# Design review: a minibinder against a Fulvivirga WbqC family protein

The starting design was a 94-residue helical minibinder that met its target, a WbqC family protein from Fulvivirga, through helix 3, helix 4 and the loop between them.

Target sequence: MKSSESDTLLIDLHYLPGIEYIVNIRQFDCIILEVNEYFVKQTFRNRCYILGANGILPLYVPVLGGRRKVIMKDLQIDHDQKWLNNHWRAIQSAYGKAPFYEFYIDYFEKAFHTREKYLVDLNFKLLTLCLDLLGLKKKVVFTEKYEKCPDSSWSDFRSLIHPKTAFANRTFYQPSPYPQLFGKDFVPALSILDLLLCEGPNSNTIVSNSTLAL

Starting binder: MSARRARRRESLEILREIREAFLRSENPLDRETRYEILEGVRELFAGLPPDDEHYERRLEGLRSYVRSKDFRDELAKEFMVRLVEKMIEEAERR

On binder helix 3, His54, Arg57 and Arg58 gathered around the target loop containing Pro99 and Phe100, while Ser64 hydrogen-bonded to target Asn202. Phe71, in the binder's connecting loop, rested against target Leu134, Gly135, Pro201 and Asn204. On helix 4, Leu75 met target Tyr107 and Asp132, and binder Phe79, Arg82, Leu83 and Lys86 surrounded target Phe103.

All structures, and every verdict on whether binding rose, fell or held, came from computation rather than measurement.

## Helices 3 and 4 against the target's aromatic patch

Round 1 combined p.Arg58Trp with p.Phe79Val, and predicted affinity was higher. Trp58 gave up arginine's salt bridge to target Glu102 but kept the hydrogen bond to the Pro99 backbone and the packing against Phe100 and Phe103. At binder position 79, phenylalanine had touched target Phe103, Tyr104 and Pro201, whereas valine met Tyr104 and Tyr107. An indole plausibly suited position 58 because it offers both a broad ring and a hydrogen-bond donor, but neither mutation was tested alone. Both were carried forward in the current lead.

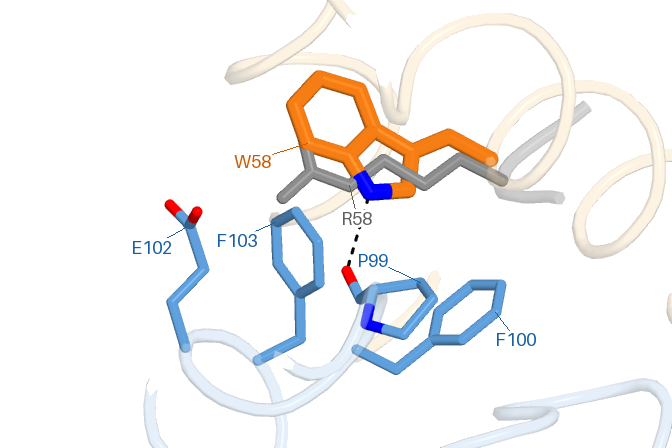
Binder p.Arg58Trp, with the old side chain in gray, the new one in orange, and target Pro99, Phe100, Glu102 and Phe103 in blue. Each close-up shows one of several predicted models, with close polar atoms joined by dashes; the text goes by what most predictions agree on, which may be fewer bonds.

With p.Ala76Lys in round 2, the design was predicted to bind worse than the current lead. Ala76 had grazed target Asp132 and Leu133. Lysine only brushed Asp132 and formed no salt bridge, while binder Phe71 lost target Leu134 and binder Arg57 lost target Phe100. The long side chain may have disturbed the fit without gaining anything from the nearby acid.

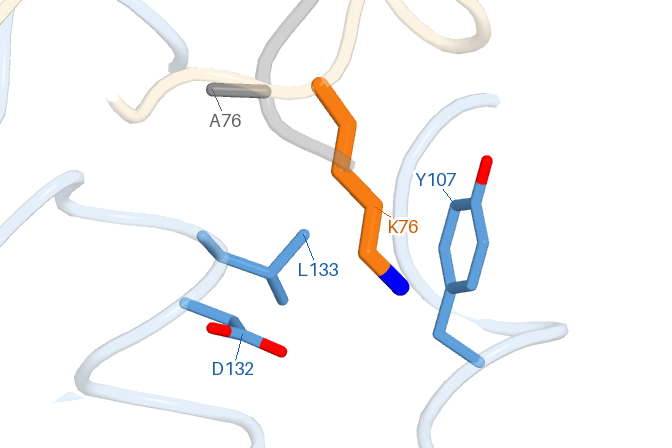
Binder p.Ala76Lys beside target Tyr107, Asp132 and Leu133.

Round 3 paired p.Glu78Lys with p.Leu83Arg, and predicted affinity was far lower. Binder Glu78 had hydrogen-bonded to target Tyr107, and Leu83 had lain against target Phe100 and Phe103. The variant could not be placed reliably, so its contacts were unknown. Forcing a charge against those nonpolar rings was a plausible cost, though the charge reversal at position 78 could also have contributed.

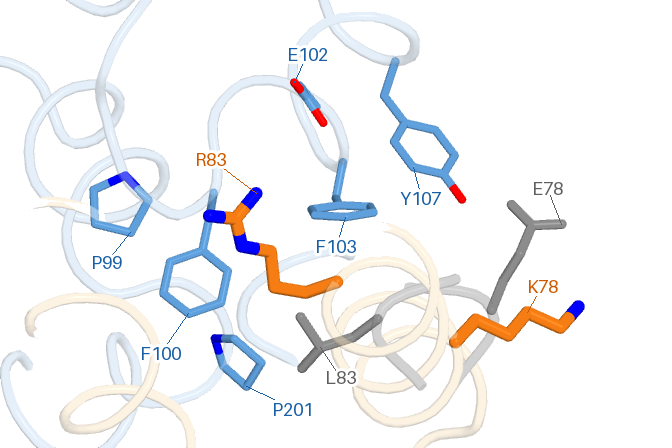
Binder p.Leu83Arg and p.Glu78Lys, with target residues including Phe100, Phe103 and Tyr107.

In round 4, p.Trp58Phe and p.Gly61Phe gave a design predicted to bind far worse. Phe58 kept none of tryptophan's steady contacts. Phe61 pressed against target Pro99, Phe100 and Glu199, where glycine had only skimmed Phe100 and Pro201. Binder His54 lost target Pro99, and binder Arg57 lost its hydrogen bond to the target Cys198 backbone. Added bulk may have displaced helix 3, and removing the indole donor may have compounded that.

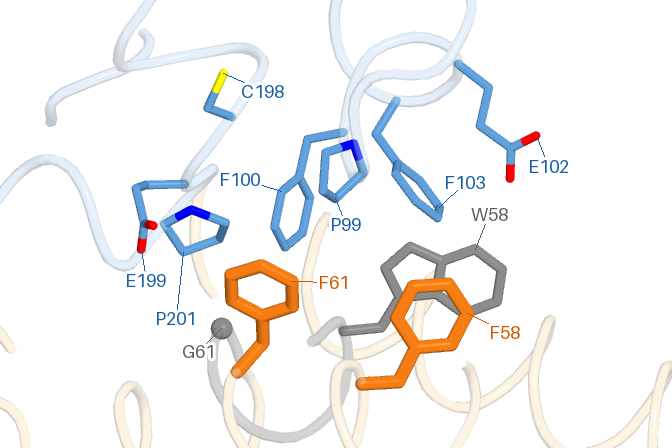
Binder p.Gly61Phe and p.Trp58Phe near target Pro99, Phe100, Phe103 and Glu199.

Round 5 introduced p.Tyr65Met and p.Arg82Tyr; predicted affinity was much lower. Tyr65 had only grazed target Pro201, but Arg82 had packed against target Phe103, hydrogen-bonded to Tyr107 and the Glu102 and Phe103 backbones, and formed a salt bridge with Asp106. No trustworthy binding pose emerged for the variant. Tyrosine was unlikely to reproduce that charged network, although the two mutations could not be separated.

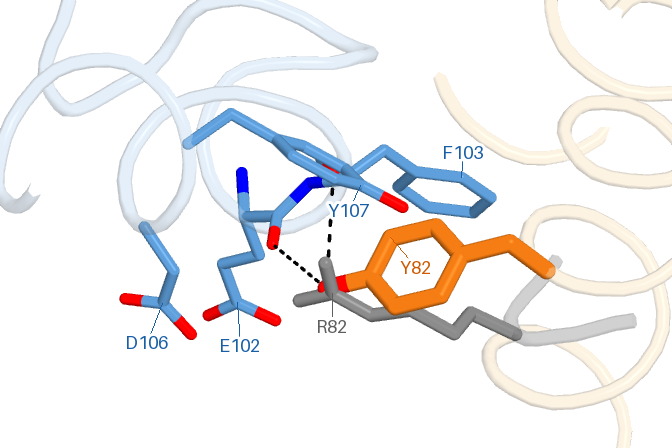
Binder p.Arg82Tyr with target Glu102, Phe103, Asp106 and Tyr107.

## The connecting loop and the surface around target Pro201

Round 6 tested p.Lys69Tyr, which left predicted affinity about the same. Lysine had no stable partner, whereas tyrosine hydrogen-bonded to the target Leu133 backbone and touched Leu134, Gly135 and Asn204. Binder Phe71 meanwhile lost target Asn204, so the new ring may partly have taken over surface that was already covered. The mutation was not kept.

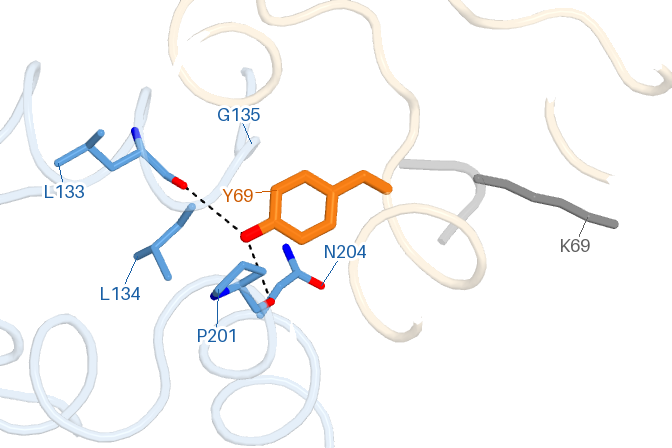
Binder p.Lys69Tyr near target Leu133, Leu134, Gly135 and Asn204, with the old binder superimposed on the new pose.

The round 7 design, carrying p.Gly61Asn and p.Arg72Ile, was predicted to bind far worse. Asn61 packed against target Phe100, Pro201 and Asn202 and hydrogen-bonded to the Glu199 and Asn202 backbones. Ile72 lost arginine's contact with target Lys137, and binder Arg57, Ser64 and Phe71 also shed contacts. Crowding at position 61 may have outweighed the new bonds, but the loop mutation could have shared the blame.

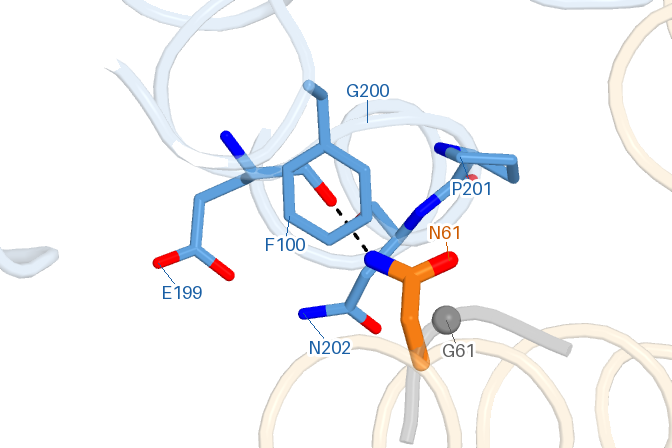
Binder p.Gly61Asn among target Phe100, Glu199, Pro201 and Asn202.

Round 8 made p.Ser64Ala, and predicted affinity was essentially unchanged. Alanine still touched target Asn202 but could not make serine's hydrogen bonds to Asn202 and Thr205. Those bonds apparently added little, perhaps because water could satisfy the same groups. The current lead retained serine.

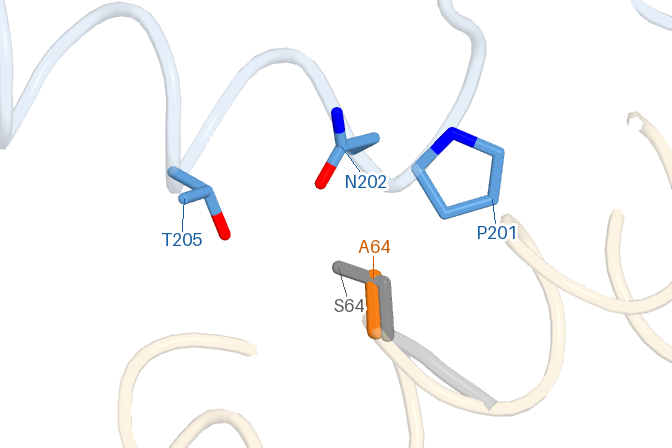
Binder p.Ser64Ala beside target Pro201, Asn202 and Thr205.

After p.Arg72Gln and p.Leu75Gln in round 9, predicted affinity was lower. Gln72 preserved the contact with target Lys137, while Gln75 kept target Tyr107 but lost Asp132 and Leu133. Binder Phe71 also lost some packing, and binder Arg82 lost its hydrogen bond to target Tyr107. This suggested that nonpolar leucine fitted better at position 75, without isolating its effect.

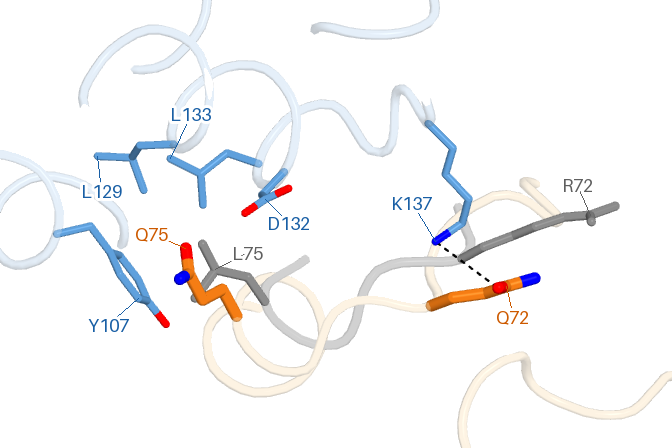
Binder p.Leu75Gln and p.Arg72Gln with target Tyr107, Asp132, Leu133 and Lys137.

Round 10 tried p.Gly61Val alone, and the design was predicted to bind far worse. Valine lodged against target Phe100, Pro201 and Asn202, while binder Ser64 lost its packing against Asn202 and its hydrogen bond to Thr205. Here the loss belonged to a single mutation. Glycine, having no side chain, probably let helix 3 approach more closely than a branched residue could.

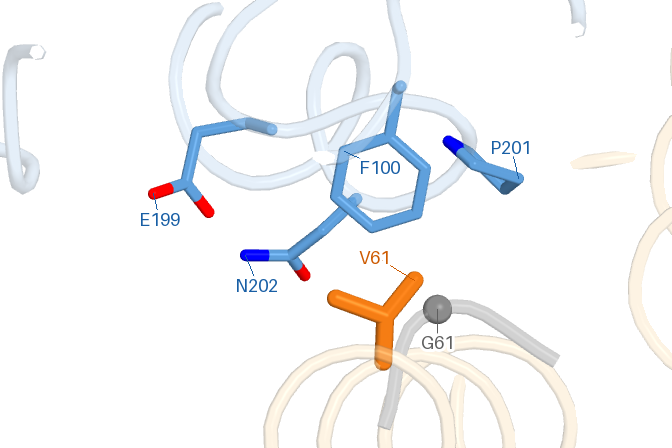
Binder p.Gly61Val facing target Phe100, Glu199, Pro201 and Asn202.

In round 11, p.Gly61Ser came with p.Glu78Gly, and predicted affinity was lower. Ser61 touched target Phe100 and Pro201 and hydrogen-bonded to the Glu199 and Asn202 backbones, but binder Arg57 came away from target Pro99 and Phe100. Even serine may have been too large. However, Gly78 also lost the hydrogen bond to target Tyr107 and could have loosened helix 4.

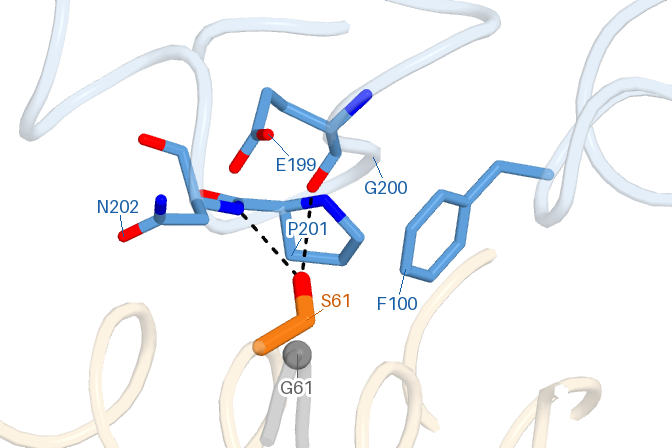
Binder p.Gly61Ser with target Phe100, Glu199, Pro201 and Asn202.

## Helix 4 beside target Leu133 and Tyr107

Round 12 introduced p.Ala76Asn, and the design was predicted to bind better. Where alanine had made only glancing contact, asparagine hydrogen-bonded to the target Asp132 backbone and packed against Leu133. Elsewhere, binder Tyr65 settled against target Pro201, binder Asp70 regained a hydrogen bond to target Asn204, and binder Asp73 no longer sat close to the like-charged target Asp132. A short, neutral amide seemed to match this site in a way the longer lysine had not. This design became the current lead.

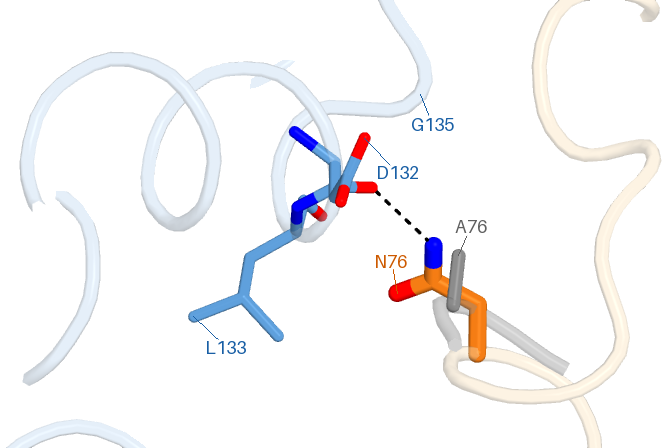
Binder p.Ala76Asn beside target Asp132, Leu133 and Gly135.

Round 13 added p.Ser68Phe and p.Val79Leu, and predicted affinity was lower than for the current lead. Phe68 leaned on target Asn204, which serine had only brushed, and Leu79 added target Phe103 to valine's contacts. However, binder Asp70 lost its bond to target Asn204, and binder Asn76 lost target Leu133. One or both larger side chains may have displaced their neighbors.

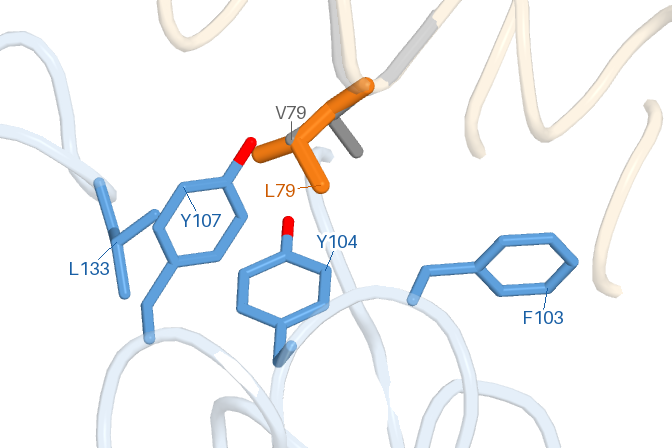
Binder p.Val79Leu among target Phe103, Tyr104, Tyr107 and Leu133.

## The target's polar edge and neighboring aromatic surface

With p.Ser64Ala and p.Glu89Arg in round 14, predicted affinity held about level. Ala64 again gave up the hydrogen bond to target Asn202 while staying in contact with it. Neither glutamate nor arginine at binder position 89 engaged the target consistently, which probably explained why the charge reversal was tolerated. Neither mutation was kept.

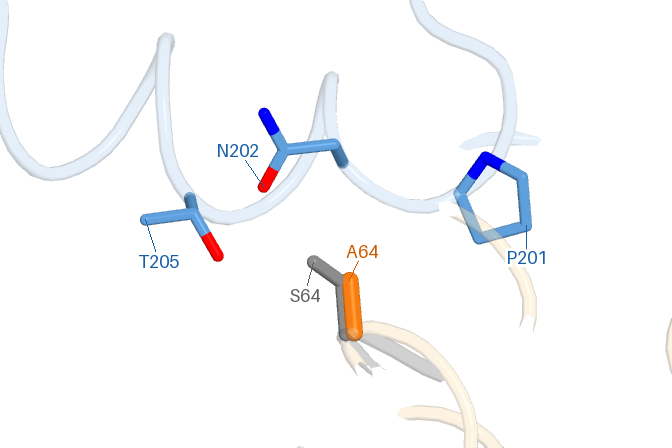
Binder p.Ser64Ala facing target Pro201, Asn202 and Thr205.

Round 15 tested p.Tyr65Glu, and predicted affinity was far lower. Glutamate still touched target Pro201 and added a hydrogen bond to Asn204, while binder Asp70 lost its own bond to that residue and binder Phe71 lost target Leu134. New salt bridges appeared elsewhere, so the contacts did not readily explain the size of the drop. Partly burying a charge against proline, in place of an aromatic ring, was one possible cost.

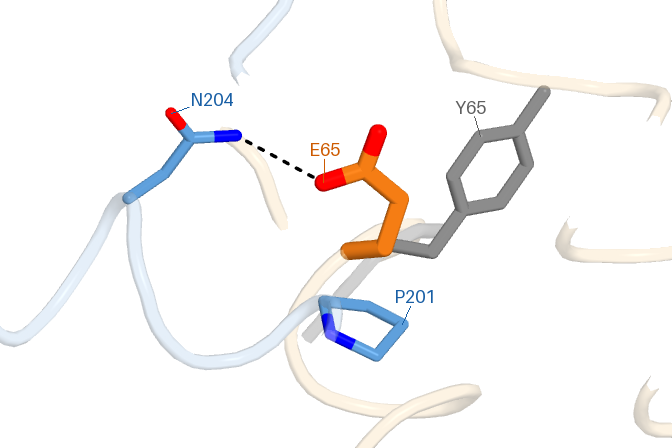
Binder p.Tyr65Glu with target Pro201 and Asn204.

In round 16, p.Val79Leu on its own gave a design predicted to bind about as well as the current lead. Leucine kept target Tyr104 and Tyr107 and gained Phe103, while binder Leu75 lost target Leu133. The loss in round 13 therefore pointed to Phe68, either alone or in combination with Leu79. Valine stayed.

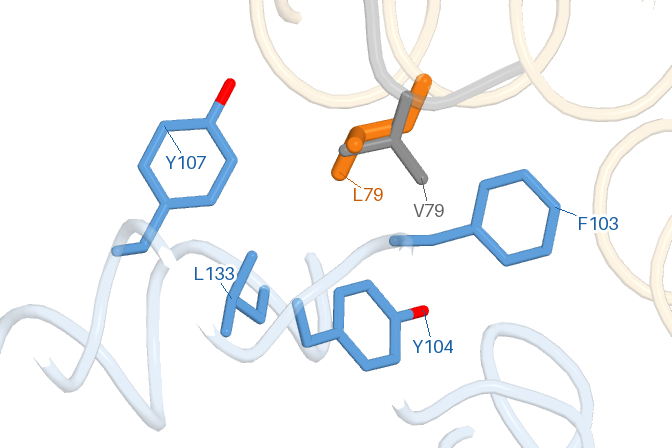
Binder p.Val79Leu near target Phe103, Tyr104, Tyr107 and Leu133.

Round 17 made p.Ser68Ala, with no appreciable change in predicted affinity. Alanine, like serine, only skimmed target Asn204, suggesting that the hydroxyl contributed little. The mutation was not carried forward.

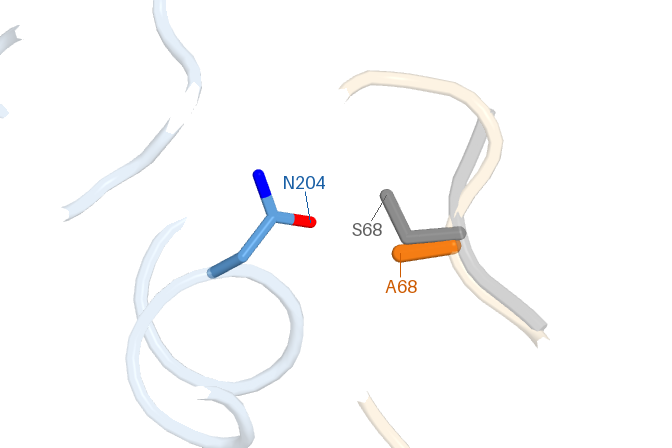
Binder p.Ser68Ala beside target Asn204.

## The whole interface

The best design came from round 12 and carried p.Arg58Trp, p.Ala76Asn and p.Phe79Val. It was predicted to bind far better than the start, and its interface was modelled with confidence.

Final binder: MSARRARRRESLEILREIREAFLRSENPLDRETRYEILEGVRELFAGLPPDDEHYERWLEGLRSYVRSKDFRDELNKEVMVRLVEKMIEEAERR

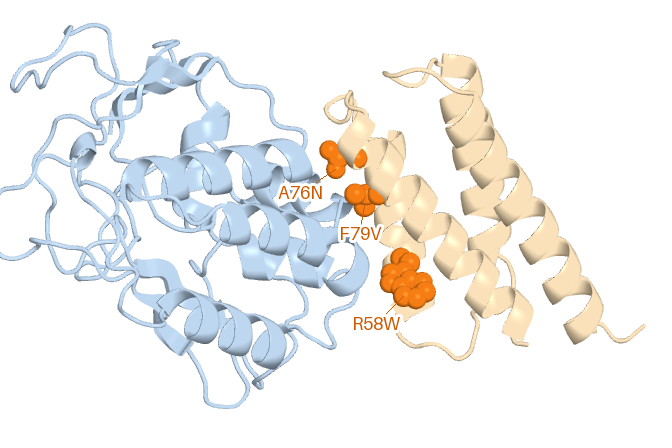
The final complex, with the target in pale blue, the binder in pale orange and the side chains that differ from the start as orange spheres.

The predictions favored a binder that covered the target's aromatic patch with nonpolar side chains: Trp58 and Leu83 against target Phe100 and Phe103, valine or leucine at position 79 against target Tyr104 and Tyr107, and Leu75 alongside. Binder Tyr65 supplied a ring against target Pro201, as did Phe71, which was never varied. The favored polar residues reached the target backbone, with Asn76 bonding to target Asp132 and Arg82 to target Glu102 and Phe103. The evidence for binder positions 58, 75, 82 and 83 came only from paired mutations.

The predictions also favored leaving room, with glycine at binder position 61 and a small residue at 68, while 64, 69 and 89 tolerated the substitutions tried. They argued against lysine at 76, glutamate at 65 and, less certainly, a charge at 83. Extra contacts alone were a poor guide: every side chain placed at position 61 added some, and every design carrying one was predicted to bind worse.